Mutations in a minibinder against a Caballeronia NUDIX domain protein

The surface that the binder covers on this target, a NUDIX domain-containing protein from an unclassified Caballeronia, takes in a strand, the helices beside it and a long C-terminal loop. It mixes hydrophobic side chains with exposed backbone and scattered charges. The binder has 72 residues in three helices. All structures and binding effects here are computed predictions, not laboratory measurements.

Target sequence: MRVRATVLVVRHDAVLLVRQRGGPWYLPGGEVRHNELVMAAAIRELHEGTGAEASAAAFMWQHVSAQHLHHVFRVAIPADARLFTNPGQGVDEVRWVNIPLLHTMPVTPGTKAILARAAGINGSVGRAPPWANKGFGAGRPADF

Starting binder: MAELTPEERREKIKGWIKGNKEKLEDAENDPEYKEEYLEYSRLIESPKEAEENFKLDVKALKEFIEYLKKKL

Each design mutates the reference, meaning the best binder so far, and is compared with it. Residues belong to the binder unless identified as the target's.

Design 1. Note on N20H: predicted binding goes down. Asn20, in helix 1, hydrogen-bonds to the backbone of target Ser55. Histidine gives up that bond and rests against target Ala56, Phe136 and Pro141, while Tyr37 loses its bond to the backbone of target Phe59. The ring seems a poor substitute for a small amide suited to exposed backbone, and Asn20 stays.

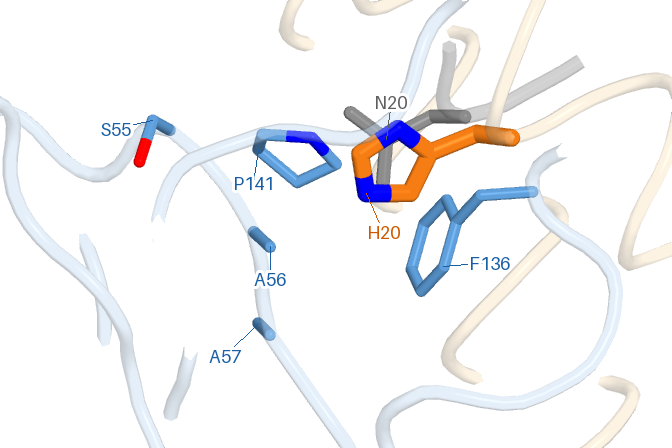
N20H near target Ser55, Ala56 and Phe136, with the old side chain gray, the new one orange and target residues blue. Throughout, dashed lines are the polar contacts of just the one model drawn; only those that persist from model to model count as bonds in the text.

Design 2. The complex formed by the target and the binder bearing D57Y is predicted to be tighter than with the reference. Asp57, in helix 3, bonds to the backbone of target Phe59 and touches target Trp131. Tyrosine drops the hydrogen bond but lies against target Ala58, Phe59 and Trp131, a nonpolar patch that probably suits a ring better than a carboxylate. Lys23 also trades backbone bonds for a salt bridge with target Asp143. This design becomes the reference.

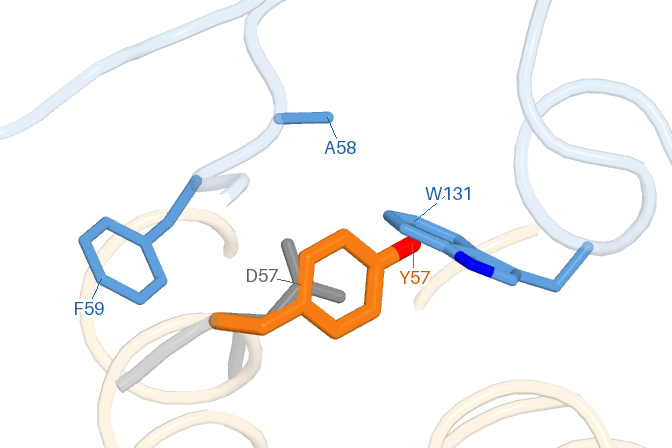
D57Y with target Ala58, Phe59 and Trp131.

Design 3. The I44F mutation compromises predicted affinity for the target. Ile44, in helix 2, touches target Trp61, Arg117 and Ile121, whereas phenylalanine keeps only Ile121. Tyr40, a helical turn away, loses contact with target Met60. The larger side chain appears to fit poorly in these surroundings, and the reference keeps Ile44.

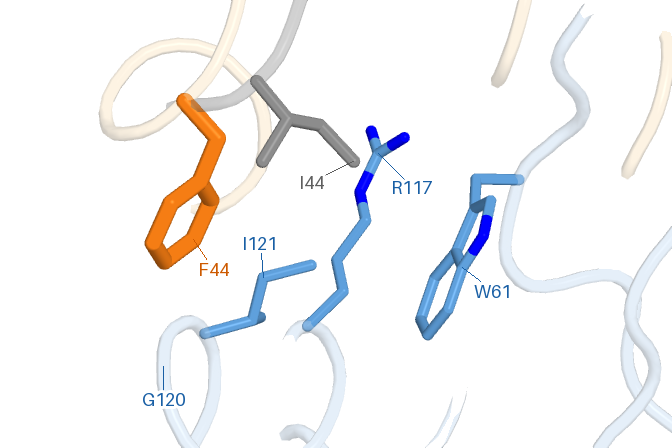
I44F with target Trp61, Arg117, Gly120 and Ile121.

Design 4. Introduced together, D26N, Y37M, E45K and Y57K give a predicted affinity that is severely compromised. Asn26 only grazes the target loop where Asp26 met Phe136, while Met37 retains the contact with target Trp131. Lys45 forfeits the salt bridge to target Arg117. Lys57 bonds to the backbone of target Met60 but leaves target Ala58. The charge reversal and the lost rings are all plausible costs that cannot be separated here, and none of the mutations is kept.

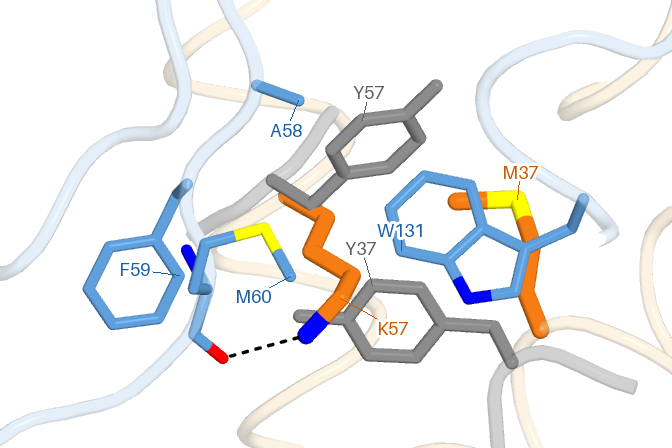
Y57K and Y37M with target Ala58, Phe59, Met60 and Trp131.

Design 5. Predicted binding verdict, G19N, S41Q and E45D in the binder: improved. Ser41, in helix 2, has no lasting contact, but the longer glutamine reaches the backbone of target Met60 with a hydrogen bond. In the following loop, the salt bridge from Glu45 to target Arg117 gives way to a bond from the backbone of Asp45. Position 19 has no stable contact before or after. The new Gln41 bond is a reasonable explanation, though it is not isolated. All three mutations enter the reference.

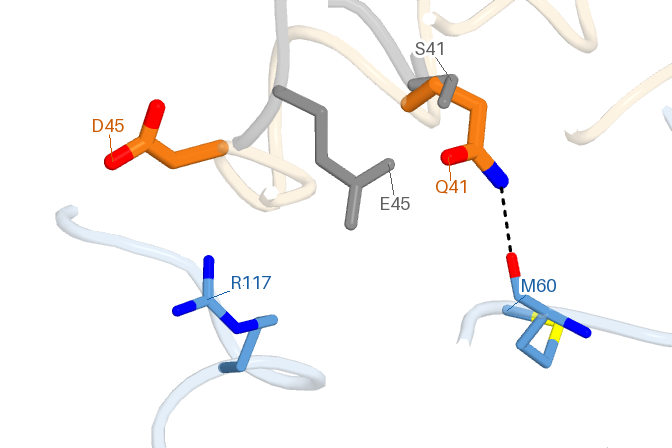
E45D and S41Q with target Met60 and Arg117, the old binder overlaid on the new pose.

Design 6. Note on Y33T, Y37F and I44F: predicted binding goes down sharply. All three lie in helix 2. Thr33 bonds to target Lys134 but loses the tyrosine's packing and backbone bond at target Trp131. Phe37 still touches that tryptophan but has no hydroxyl for the backbone of target Phe59. Phe44 holds target Arg117, gains Ile121 and lets go of Trp61 and Ala118. The lost tyrosine bonds may add to the cost already seen for I44F, and the set is dropped.

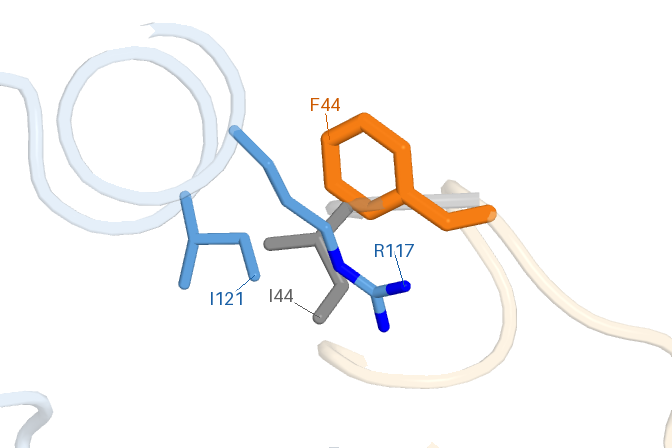
I44F with target Arg117 and Ile121, the old binder overlaid on the new pose.

Design 7. With N20H, now made in the updated reference, the modelled complex is much looser. Histidine keeps the contact with target Ala56 but again loses the bond to the backbone of target Ser55, and Tyr37 again releases target Phe59. The repeat suggests that the asparagine helps seat the binder along the strand, and it is retained.

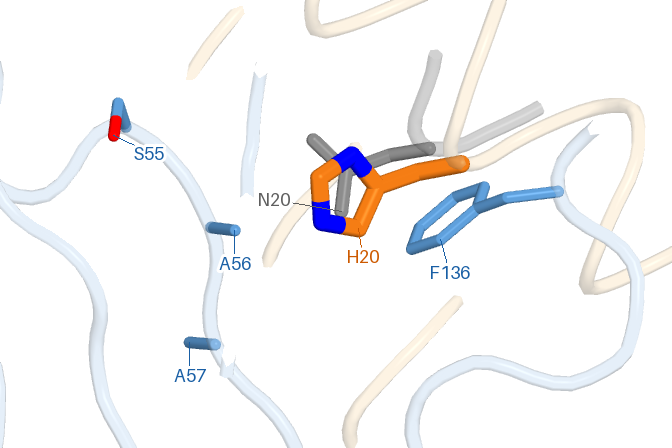
N20H with target Ser55, Ala56, Ala57 and Phe136.

Design 8. Together, the Y40V, I44F, K48E and A60Y mutations boost predicted affinity for the target. Ala60, in helix 3, touches only target Met39. Tyrosine extends across target Val38, Met39, Phe59, His71 and Phe73 and hydrogen-bonds to His71, apparently filling space that alanine leaves empty. Val40 keeps target Trp131 and exchanges Met60 and Pro129 for Ile121 and Pro130. Phe44 lies over target Arg117, Gly120 and Ile121, perhaps accommodated by the smaller residue at 40. Position 48 makes no lasting contact either way. No single mutation can take the credit, and all four pass into the reference.

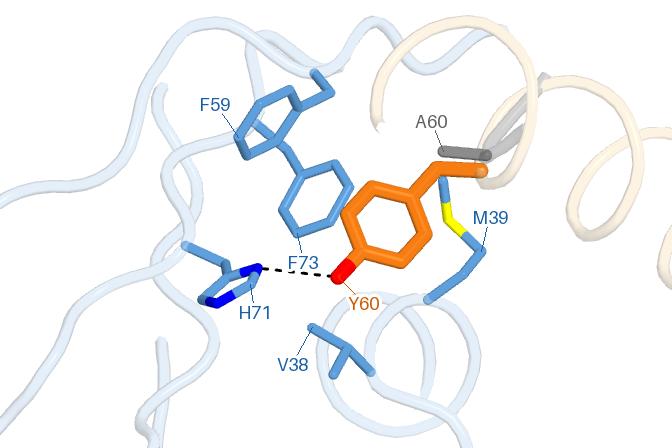
A60Y with target Val38, Met39, Phe59, His71 and Phe73.

Design 9. Introduced into the binder, the reversions N19G, Q41S and Y57D give a predicted affinity that is compromised. In the reference, Asn19 now touches target Phe136 and bonds to target Arg140, contacts that glycine all but loses. Ser41 falls short of the backbone of target Met60. Asp57 regains its bond to target Phe59 but leaves target Ala58 and Trp131. The result agrees with the earlier gains, and the reference stands.

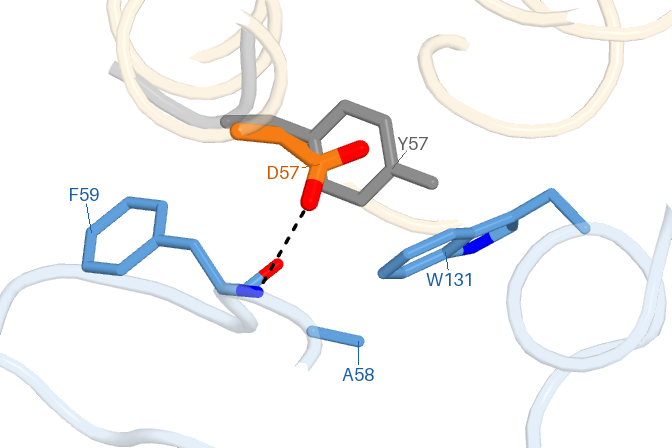
Y57D with target Ala58, Phe59 and Trp131.

Design 10. Predicted binding verdict, K12R in the binder: steady. Lysine and arginine at this helix 1 position both form a salt bridge with target Asp80, so either long, positive side chain seems to serve. Lys12 remains in the reference.

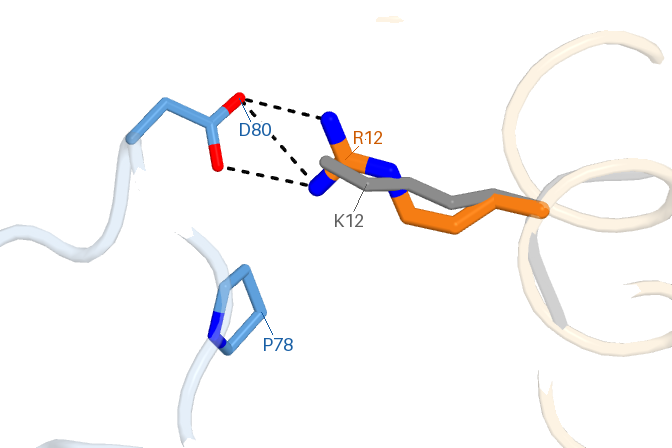
K12R with target Pro78 and Asp80.

Design 11. Note on R9M, L43E and Y67F: predicted binding falls steeply. Methionine in helix 1 cannot replace the salt bridge from Arg9 to target Glu53. Leu43 only brushes target Ile121, and glutamate makes no stable contact. Phe67 touches target Ile43 as the tyrosine does. Lys12 also loses target Asp80, and Trp16 loses target Glu53 and Pro78, so a loosened helix 1 may be responsible, though the other mutations could contribute. None is adopted.

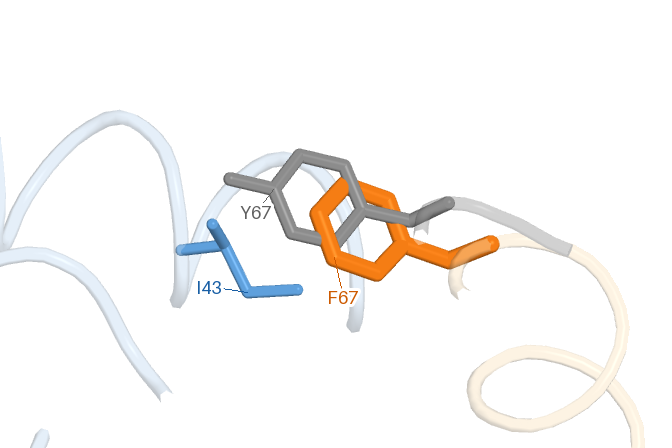
Y67F with target Ile43.

Design 12. The complex formed with the binder bearing F64I is predicted to be far looser than with the reference. Phe64, in helix 3, spans target Met39, Ile43 and the stretch from Ala54 to Ala57. Isoleucine reaches only Met39, and contacts from Lys12 and Trp16 are lost too. Hydrophobicity alone seems insufficient where a broad ring can bridge the target's helix and strand. Phe64 stays.

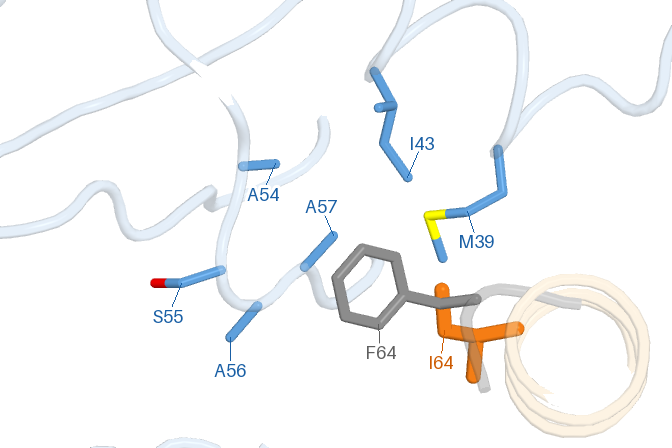
F64I with target Met39, Ile43 and Ala54 to Ala57.

Design 13. The F44I mutation greatly compromises predicted affinity for the target. Isoleucine recovers target Trp61 and keeps Arg117 and Ile121, but leaves Gly120. Tyr37 and Asn53 lose their hydrogen bonds to target Phe59 and Gln62. This reverses the preference seen in design 3, so the better residue at 44 appears to depend on the rest of the binder, plausibly on whether position 40 is tyrosine or valine. The reference keeps Phe44.

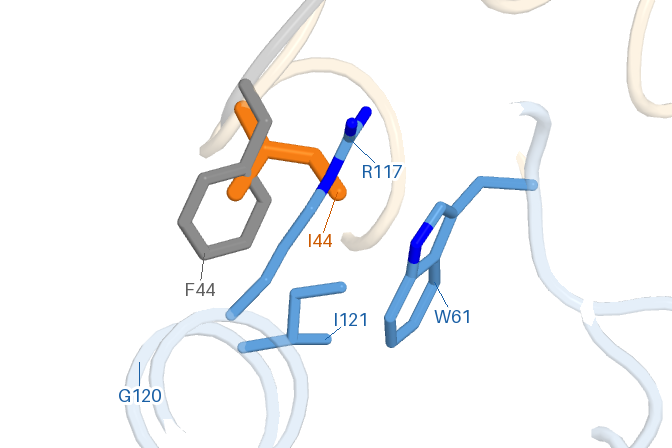
F44I with target Trp61, Arg117, Gly120 and Ile121.

Design 14. Introduced into the binder, L56F gives a much lower predicted affinity. Leu56, in helix 3, sits against target Phe59 and Gln62. Phenylalanine keeps both and adds target His71, yet the hydrogen bonds from Asn19, Tyr37 and Asn53 to target Arg140, Phe59 and Gln62 disappear. The extra bulk may shift the binder enough to outweigh the added contact, and the mutation is set aside.

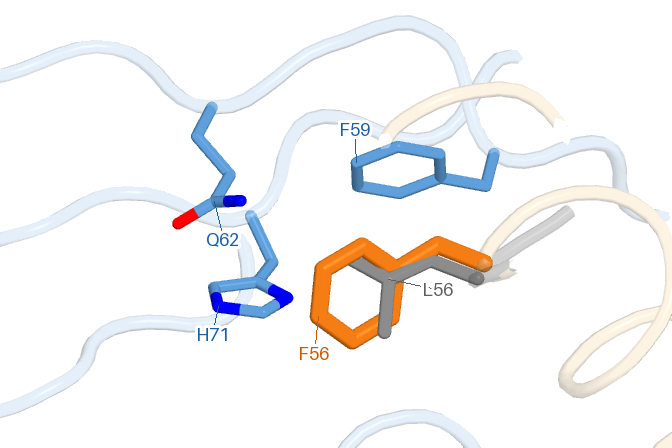
L56F with target Phe59, Gln62 and His71.

Design 15. Predicted binding verdict, L56D in the binder: greatly worsened. Aspartate touches only target Phe59, and Asn53 again loses its bond to target Gln62. A short, charged side chain is probably costly against this aromatic surface. Taken with the phenylalanine result, this suggests that position 56 needs a nonpolar residue of moderate size, and Leu56 stays.

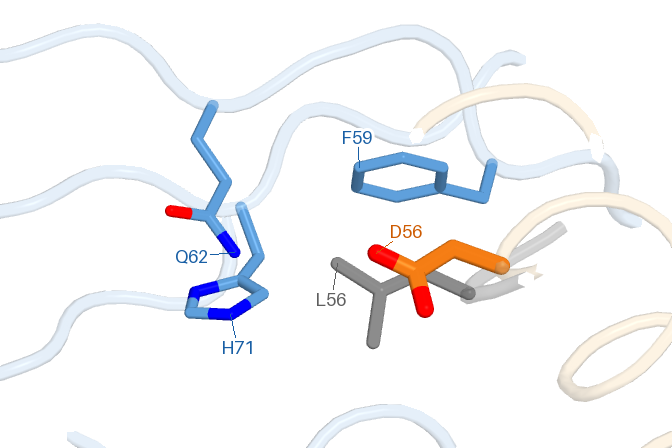
L56D with target Phe59, Gln62 and His71.

Design 16. Note on R9K, K12F, W16Q and N19W: predicted binding drops a long way. These helix 1 mutations remove the salt bridges to target Glu53 and Asp80. Gln16 only skims the surface, where tryptophan lies against target Glu53, Ser55 and Pro78, and Trp19 holds none of the asparagine's contacts. The binder shifts, with Phe12 meeting target Ser55, Arg140, Pro141 and Phe144, and Asn20 losing its backbone bond. The new packing apparently cannot replace so many attachments, and the reference is unchanged.

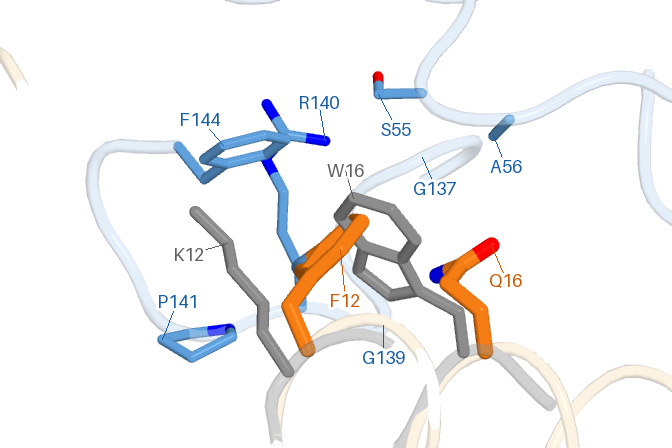
W16Q and K12F with target Ser55, Ala56, Arg140, Pro141 and Phe144, the old binder overlaid on the new pose.

Design 17. With E32D, V40D and Y60R, the complex is expected to be much looser than with the reference. Position 32 has only a glancing contact with target Lys134 in either form. Asp40 bonds to target Trp131 and keeps Ile121 but leaves Pro130. Arg60 retains target Phe59 and Phe73 while losing Val38, Met39 and the bond to His71. Placing charges on two largely nonpolar patches is the likely cost, though their shares are unknown. The mutations are dropped.

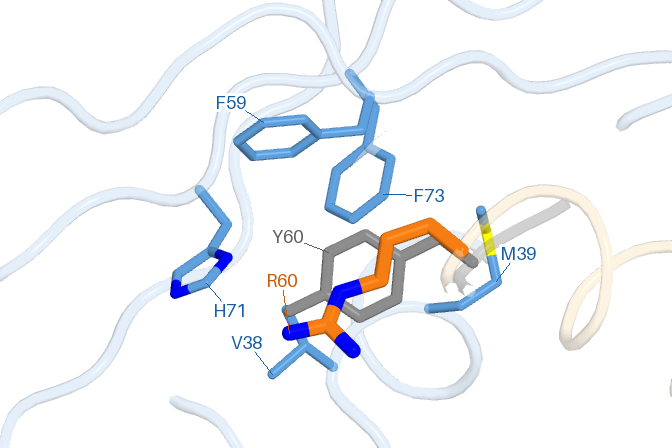
Y60R with target Val38, Met39, Phe59, His71 and Phe73.

Design 18. Together, the N19M, F44Y and N53S mutations compromise predicted affinity for the target. Met19 touches target Phe136 and Pro141 but lacks the bond to target Arg140. Tyr44 meets the same residues as phenylalanine. Ser53, in helix 3, loses the bond to target Gln62 and scarcely reaches target Phe59. The missing amide bonds offer the simplest explanation, although a cost from the added hydroxyl cannot be excluded. The reference stands.

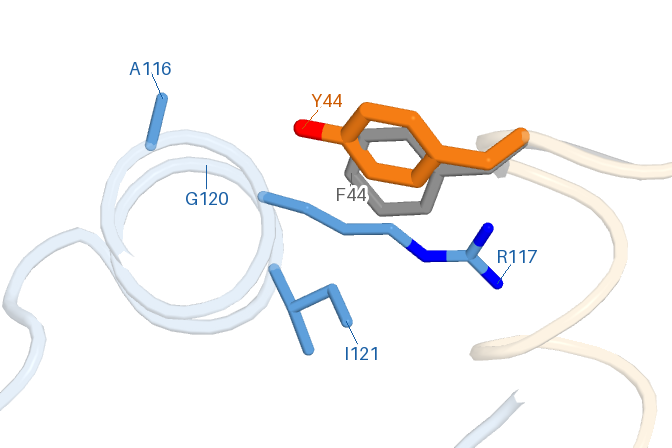
F44Y with target Ala116, Arg117, Gly120 and Ile121.

The best binder overall is design 8, which carries G19N, Y40V, S41Q, I44F, E45D, K48E, D57Y and A60Y. It is predicted to bind far better than the starting binder, and its interface is modelled with confidence.

Final binder: MAELTPEERREKIKGWIKNNKEKLEDAENDPEYKEEYLEVQRLFDSPEEAEENFKLYVKYLKEFIEYLKKKL

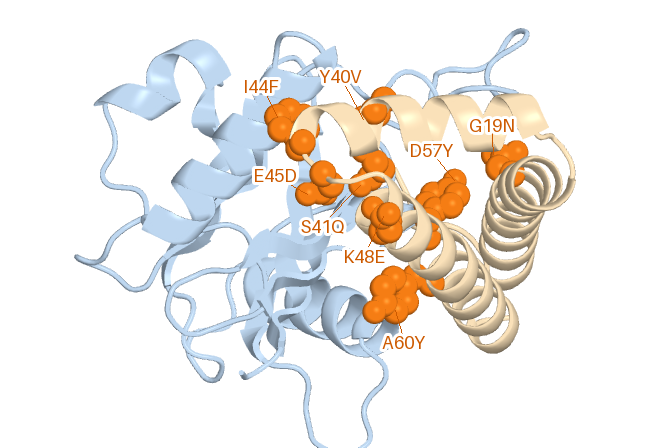
The whole final complex, with the target pale blue, the binder pale orange and side chains that differ from the start as orange spheres.

The predictions favor a binder whose helix 3 covers the target's nonpolar surface with rings: Tyr57 against target Phe59 and Trp131, Tyr60 reaching target His71 and Phe73, and Phe64 between target Met39, Ile43 and the strand. Beside them, position 56 does best with leucine. On helix 2, the favored combination is a small, nonpolar Val40 with Phe44 over target Gly120 and Ile121, and the two are best considered together.

Around this core, the predictions favor polar groups that reach the target's backbone: Asn20 to Ser55, Tyr33 to Trp131, Tyr37 to Phe59 and Gln41 to Met60. The better designs also keep Trp16 by target Pro78, asparagines at 19 and 53 for target Arg140 and Gln62, Arg9 for target Glu53, lysine or arginine at 12 for target Asp80, and an acidic residue at 45 for target Arg117. Of these polar and edge positions, only 12 and 20 are tested alone.

The predictions argue against histidine at 20, isoleucine at 64, and either a ring or an acid at 56. They also disfavor charges at 40, 57 and 60, although the evidence for 40 and 60 comes from a combined design.